Q: The target is an ERCC4 domain-containing protein from Macrostomum lignano, possibly a single domain of it: MIDGIELSGFHLIEEANPPGQEKRKLAFTVLEQSAYFSRVEFNMLEQKKEDSDRHKCTLSLGDYTIAVTRNSRPDAKNAAAEQMLQDVQAKYPLVLVTRTDEVWRSNPDQFLALAEQPVNFDRPPPCDRPMFVSARSAAGHLGLPASADLATVFDRFLAAYAGHAAVASPLVFCGLQRPERLLLYRAAMELR

The starting design is an 86-residue minibinder: MESSIIVEINGRIIVALGEDLSDEEVRYIKEKQRERNVFVIIFVNNEEQLERVLEKLGGNRAIIIVPDDKEEMEEIKKEIKEREKR

In silico complex, binder last:
Amino acid sequence: MIDGIELSGFHLIEEANPPGQEKRKLAFTVLEQSAYFSRVEFNMLEQKKEDSDRHKCTLSLGDYTIAVTRNSRPDAKNAAAEQMLQDVQAKYPLVLVTRTDEVWRSNPDQFLALAEQPVNFDRPPPCDRPMFVSARSAAGHLGLPASADLATVFDRFLAAYAGHAAVASPLVFCGLQRPERLLLYRAAMELR
Amino acid sequence: MESSIIVEINGRIIVALGEDLSDEEVRYIKEKQRERNVFVIIFVNNEEQLERVLEKLGGNRAIIIVPDDKEEMEEIKKEIKEREKR
């Protein structure tokens, strides 16, 4: 199924457990972390069939898509993730990394590239890693065009971040010019 | 060298980083986040400091901003002090 699909630049990555600790990583977390590291789009669509207890989870990793239906939302999500991880592992071997070998730390140019990826507060990066954000990705998260008023973008984006208590990741804004940073400074200092 | 500015304004902790954050300063920030659920805003001087700050704070909620140069950072410090006075 994945045999005919190329995931350009994809690396299947998992952070190794500290010595003496075994912690089972969820397949969804491994996929999400790997996609984030590799700059490959990873999306989930959850659907409930009308008049039934059936829940469908569709996962997309780049051009590779699978769908699984189960009798609960968590079961459908976990089953889809396990299936996708198994399929991906057949083509992309799992690489364990230590925390000191984290991709963003070992590849400094990656800050700007990461900031161009979509931001989704409902799917924060695994392991509470920083969320890199540009003006474009902040506007995109709000469903606003790239031409949107940046003062409005920053006010609404930071308000959304502040209101989403489940997100533990710090925000790191990248690629801003001086006038854009001034707008961000004021939005941040005046945030309620 | 230069010490950090750490102030609490309107339920936020605002940091203009000097040379580095001490272990005591990190502990203070984390305690305030936990105790009061305060939002933290950190201005760092460069990407090297960014990496050290992220390592020390881990997964704590924060807005981290990197000004271009020393002059911009000094303007930020001045604005922080002005806002502290209200």
């Amino acid at each position: 199924m994945i045999d005919g699909i190329e995931l350009s630049g994809f690396h299947l990555i998992e952070e190794a457990n500290p010595p003496g600790q075994e912690k089972r990583k969820l397949a969804f977390t491994v996929l999400e972390q790997s996609a984030y590291f590799s700059r490959v789009e990873f999306n989930m669509l959850e659907q409930k069939k009308e008049d039934s207890d059936r829940h469908k989870c569709t996962l997309s990793l780049g051009d590779y898509t699978i769908a699984v239906t189960r009798n609960s939302r968590p079961d459908a999500k976990n089953a889809a993730a396990e299936q996708m991880l198994q399929d991906v592992q057949a083509k992309y071997p799992l690489v364990l990394v230590t925390r000191t070998d984290e991709v963003w730390r070992s590849n400094p140019d990656q800050f700007l590239a990461l900031a161009e990826q979509p931001v989704n507060f409902d799917r924060p990066p695994p392991c509470d890693r920083p969320m890199f954000v540009s003006a474009r990705s902040a506007a995109g998260h709000l469903g606003l065009p790239a031409s949107a008023d940046l003062a409005t973008v920053f006010d609404r984006f930071l308000a959304a971040y502040a209101g989403h208590a489940a997100v533990a990741s710090p925000l790191v804004f990248c690629g801003l010019q001086r006038p854009e940073r001034l707008l961000l400074y004021r939005a941040a200092m005046e945030l309620r | 060298m230069e010490s950090s500015i750490i102030v609490e304004i309107n339920g936020r902790i605002i940091v203009a980083l000097g040379e580095d954050l001490s272990d005591e300063e990190v502990r203070y920030i984390k305690e305030k986040q936990r105790e009061r659920n305060v939002f933290v805003i950190i201005f760092v001087n460069n990407e090297e400091q960014l990496e050290r700050v992220l390592e020390k704070l881990g997964g704590n909620r924060a807005i981290i901003i990197v000004p271009d140069d020393k002059e911009e950072m000094e303007e930020i410090k001045k604005e922080i002090k002005e806002r502290e006075k209200r």

How does it sit?

A: Its fourth strand pairs with the target's backbone at L171, while its sheet and third helix cover the target helix bearing R181, Y185 and M189. Here, positions up to 86 are the binder's, and higher ones are the target's. Every structure and effect on binding comes from computation, not experiment. Each step makes one or more swaps in the parent, the best design so far.

Q: Could I76F give the binder a tighter hold?

A: Yes, a tighter hold is predicted, and F76 is kept. Isoleucine in the third helix rests against Y185, whereas phenylalanine also reaches R181 and L182. The larger ring probably covers more of their nonpolar surface.

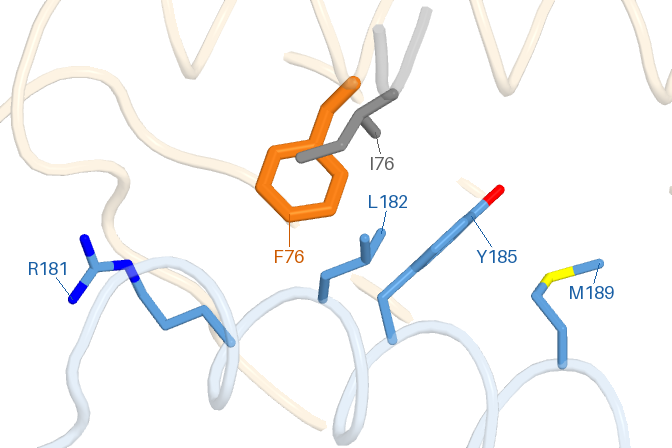
I76F beside R181, L182 and Y185, with the old side chain gray, the new one orange and target residues blue. Each close-up shows one of several predicted models, with close polar atoms joined by dashes; some don't hold up in repeat predictions, and the text doesn't count them.

Q: What outcome would you anticipate from L54F?

A: A predicted decline, so L54 stays. Both side chains reach from the second helix to P130 and P170. The ring finds no new partner, though the contacts don't explain why it does worse.

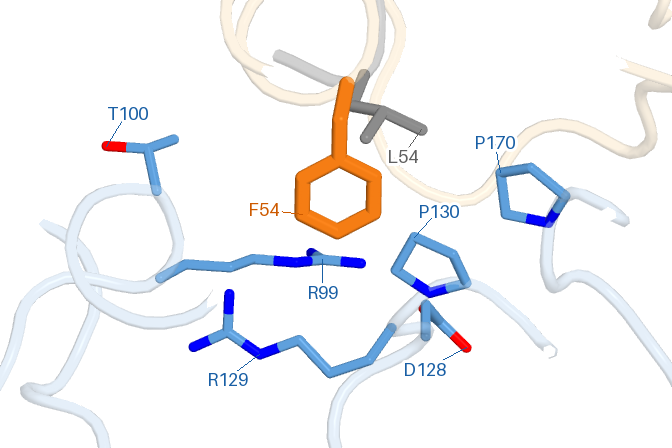
L54F near target P130 and P170.

Q: What verdict would you give E72R?

A: Very unfavourable; modelled binding drops sharply. Glutamate in the third helix lies against R178 and forms a salt bridge with R181. Arginine would likely repel both, but the variant has no reliable bound structure to inspect.

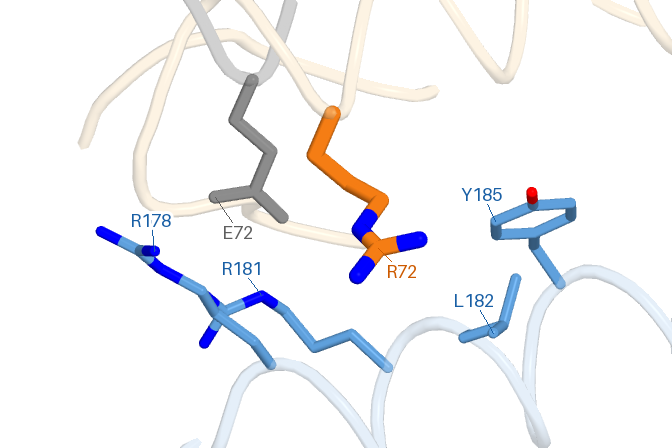
E72R with target R178, R181 and Y185.

Q: Should R12G be avoided?

A: Yes, predicted binding falls steeply. R12, on the second strand, touches M189 and L191 and hydrogen-bonds to the backbone of A188 and L191. With glycine, the binder's placement becomes uncertain, perhaps because those bonds vanish or the strand loosens.

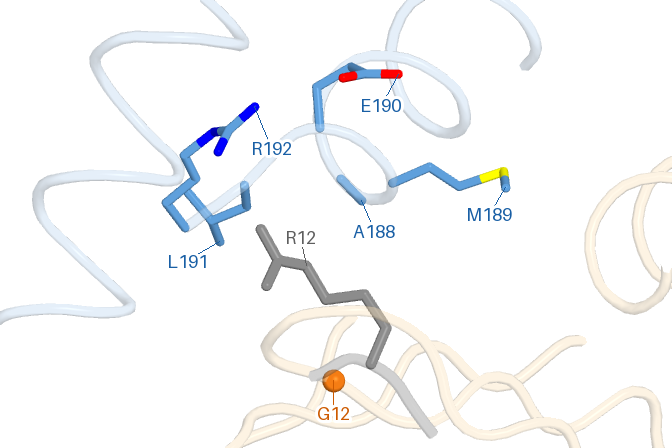
R12G near target A188, M189 and L191.

Q: How would binding shift with V66Q?

A: It is predicted to strengthen, and Q66 joins the parent. This loop position only grazes R181 before and after, so its contacts offer no explanation. Elsewhere, F39 picks up A188, and R61 bonds to the backbone of V167.

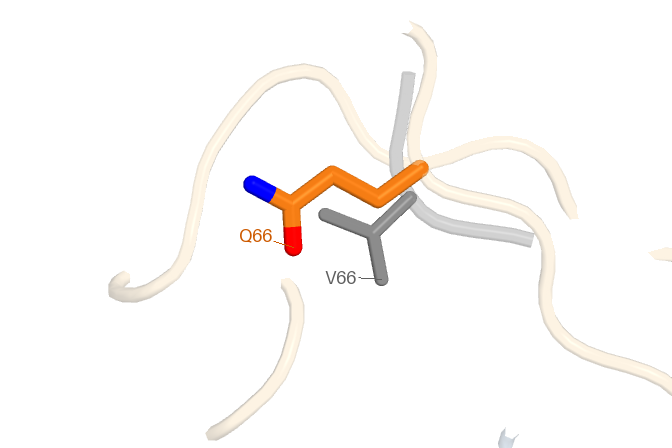
V66Q, with no target residue close enough to be drawn.

Q: Could F39Q weaken the interaction?

A: Yes, it is expected to weaken it greatly, so F39 remains. This loop phenylalanine nestles against Y161, A162, A188 and L191, a patch that glutamine hardly reaches. A polar amide seems a poor substitute on such a hydrophobic surface.

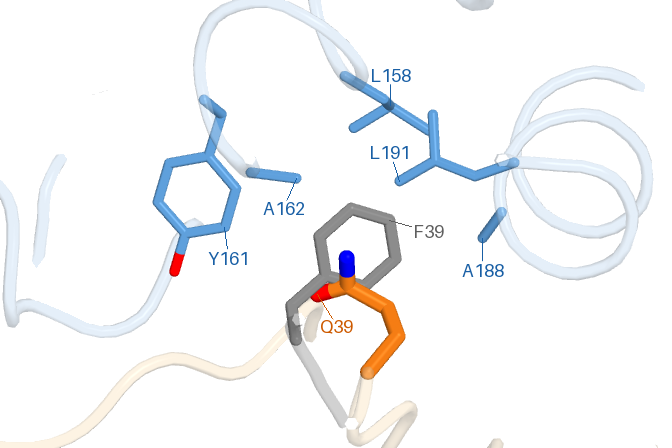
F39Q among target Y161, A162, A188 and L191.

Q: Could R61Q tighten the hold?

A: Yes, the modelled hold is tighter, and Q61 carries forward. On the fourth strand, arginine hydrogen-bonds to the backbone of Y161, A162 and V167. Glutamine trades the A162 bond for H164 and leans on Y161, giving up arginine's broader packing. The shorter amide may fit this target loop better, and nearby G59 gains a backbone bond with A168.

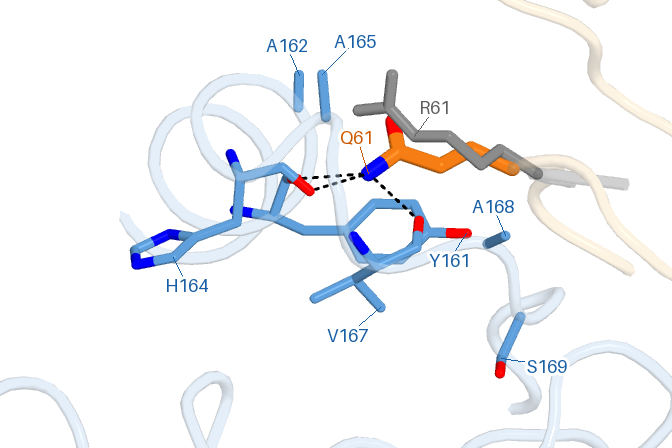
R61Q beside target Y161, H164 and V167.

Q: What would you anticipate from I63Y?

A: A large predicted decline, with no dependable bound arrangement. Isoleucine on the fourth strand sits among L158, L184 and A188. Tyrosine is probably too bulky there, and its hydroxyl would be costly to bury.

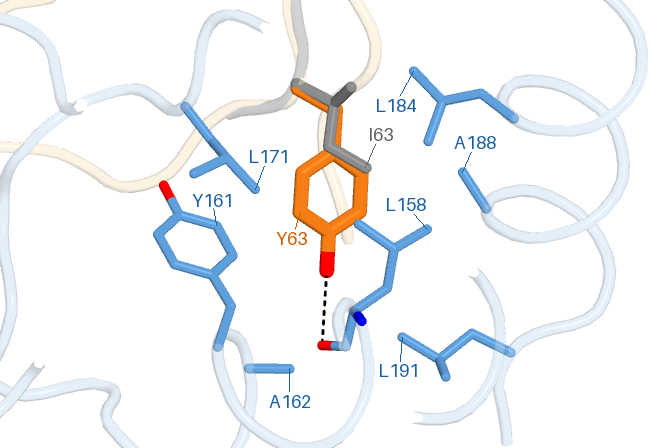
I63Y among target L158, L184 and A188.

Q: And your verdict on I63R?

A: Very unfavourable; computed binding goes far down, and I63 stays. Again the binder cannot be placed with confidence. Arginine would bring length and charge into the same hydrophobic site, so both swaps suggest a need for something compact and nonpolar.

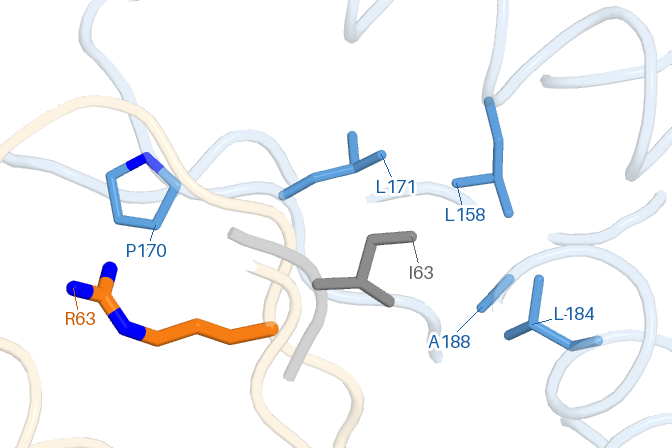
I63R with target L158, L171 and L184.

Q: Should F39I together with I65S be avoided?

A: Yes, predicted binding drops heavily. Position 39 exchanges Y161 and L191 for A162. On the fourth strand, I65 touches R181, L184 and Y185, while serine retains only Y185, adding a hydrogen bond to it. Lost hydrophobic packing is a plausible cause, but neither swap can be blamed alone.

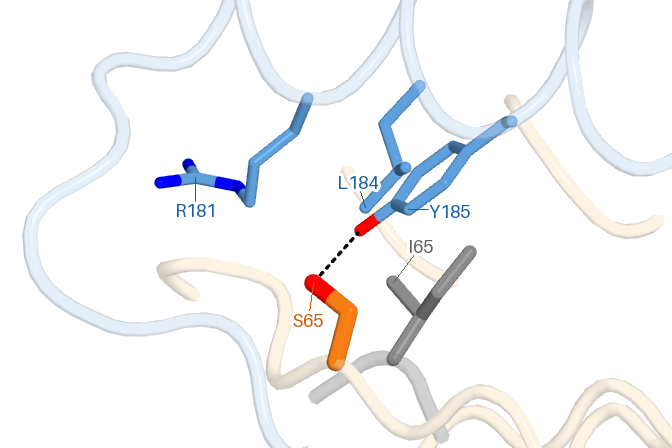
I65S near target R181, L184 and Y185.

Q: How would binding shift with Q66E?

A: It is expected to weaken, so the parent keeps Q66. Both residues merely brush R181, and glutamate forms no salt bridge with it. The contacts leave glutamine's advantage unexplained.

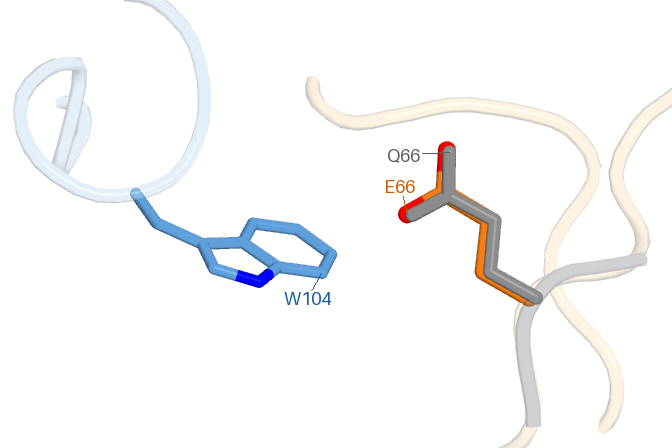
Q66E near target W104.

Q: Could E51N with N60L weaken the interaction?

A: Unlikely; it is predicted to stay similar, and the parent is unchanged. Position 51, in the second helix, loses its salt bridge with R105, and loop position 60 loses its backbone bond with A168. These may be dispensable, or offset by new packing from F39 and I63.

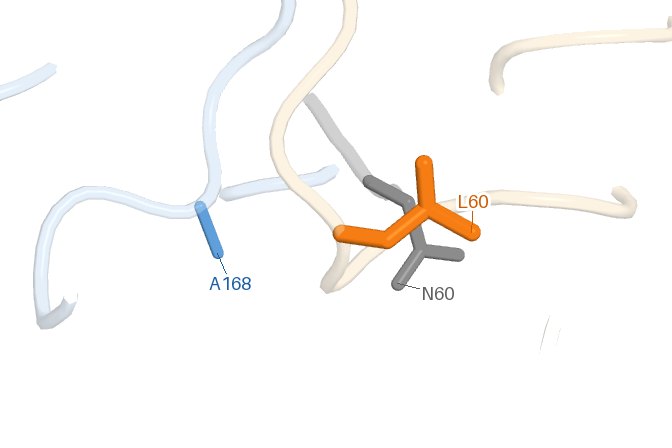
N60L beside target A168.

Q: Could A62K give a tighter hold?

A: No, a far looser one is predicted. Lysine keeps alanine's fourth-strand backbone bonds to Y161 and L171 and adds contact with P170. However, G59 loses its bond with A168, I63 loses A188, and I64 loses P170. The long side chain may disturb how its neighbours sit.

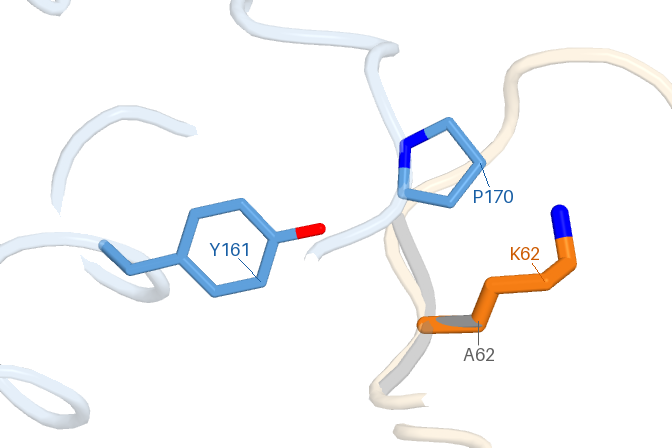
A62K with target Y161 and P170.

Q: What would you expect from G59T?

A: A large decline in modelled binding, so G59 stays. This loop glycine makes backbone hydrogen bonds with C127 and A168, whereas threonine only rests on C127. Glycine may permit a backbone shape that branched threonine resists.

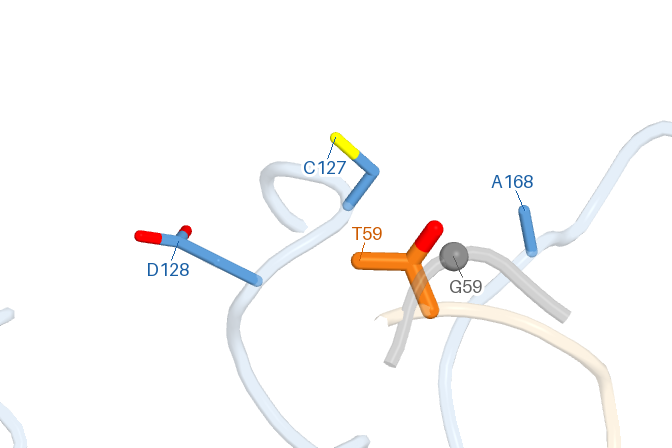
G59T near target C127, D128 and A168.

Q: What verdict would you give E72M with R83Q?

A: Very unfavourable; predicted binding plunges, and no trustworthy complex emerges. Both sit in the third helix. Methionine cannot keep E72's salt bridge with R181, while glutamine replaces an arginine that touches M189 but lies near the like-charged R186. Losing the bridge would fit the E72R result, though this step doesn't isolate it.

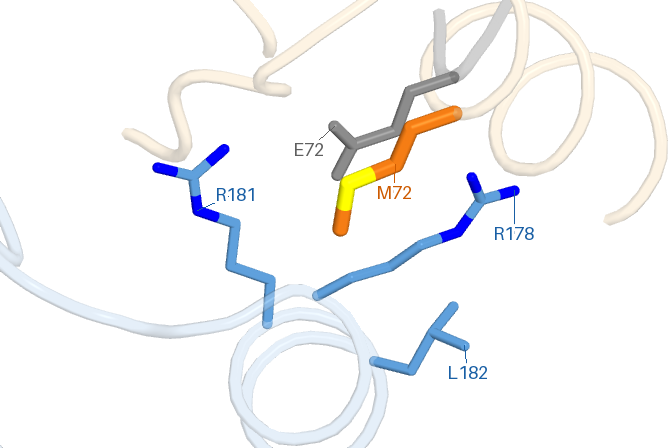
E72M beside target R178, R181 and L182.

Q: Should E47F with D68S be avoided?

A: No, the pair boosts predicted binding, and both are kept. In the second helix, glutamate scarcely reaches R105, while phenylalanine lies against R105, S106, P108 and F111. At loop position 68, a hydrogen bond to R181 replaces the salt bridge. The ring's added packing may help, but the swaps' separate effects are unknown.

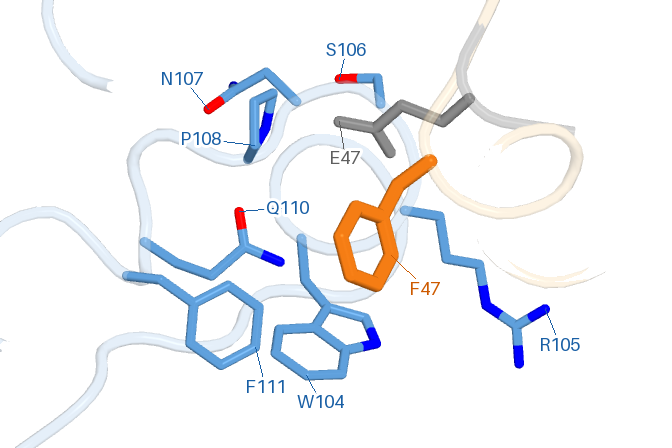
E47F with target R105, S106, P108 and F111.

Q: Which design is best overall?

A: The one carrying E47F, R61Q, V66Q, D68S and I76F, which has a confidently modelled interface and is predicted to bind far better than the start: MESSIIVEINGRIIVALGEDLSDEEVRYIKEKQRERNVFVIIFVNNFEQLERVLEKLGGNQAIIIQPSDKEEMEEFKKEIKEREKR

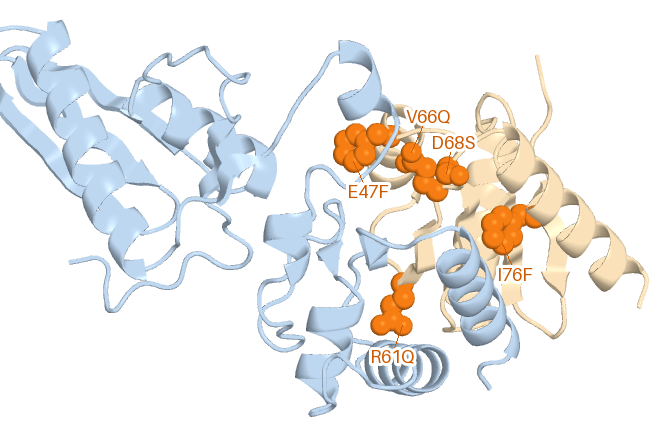
The final complex, with the target pale blue, the binder pale orange and side chains that differ from the start as orange spheres.

Q: What does this target want from a binder?

A: The predictions favor a hydrophobic centre beside the strand pairing at L171. That means compact I63 against L158 and L184, aromatic F39 against Y161 and L191, and aromatic F76 over L182 and Y185. F47 with S68 is favored as a pair, and keeping I65 looks prudent, though it is never changed alone.

Around that centre, they favor specific polar partners: acidic E72 facing R178 and R181, and R12 and Q61 bonding to the target's backbone. Glutamine also does better than valine or glutamate at 66, for unclear reasons.

They argue against enlarging G59 or A62, putting tyrosine or arginine at 63, making 39 polar, stripping the side chain from 12, or reversing the charge at 72. Added rings are favored here only where they reach new target surface, so leucine remains the choice at 54.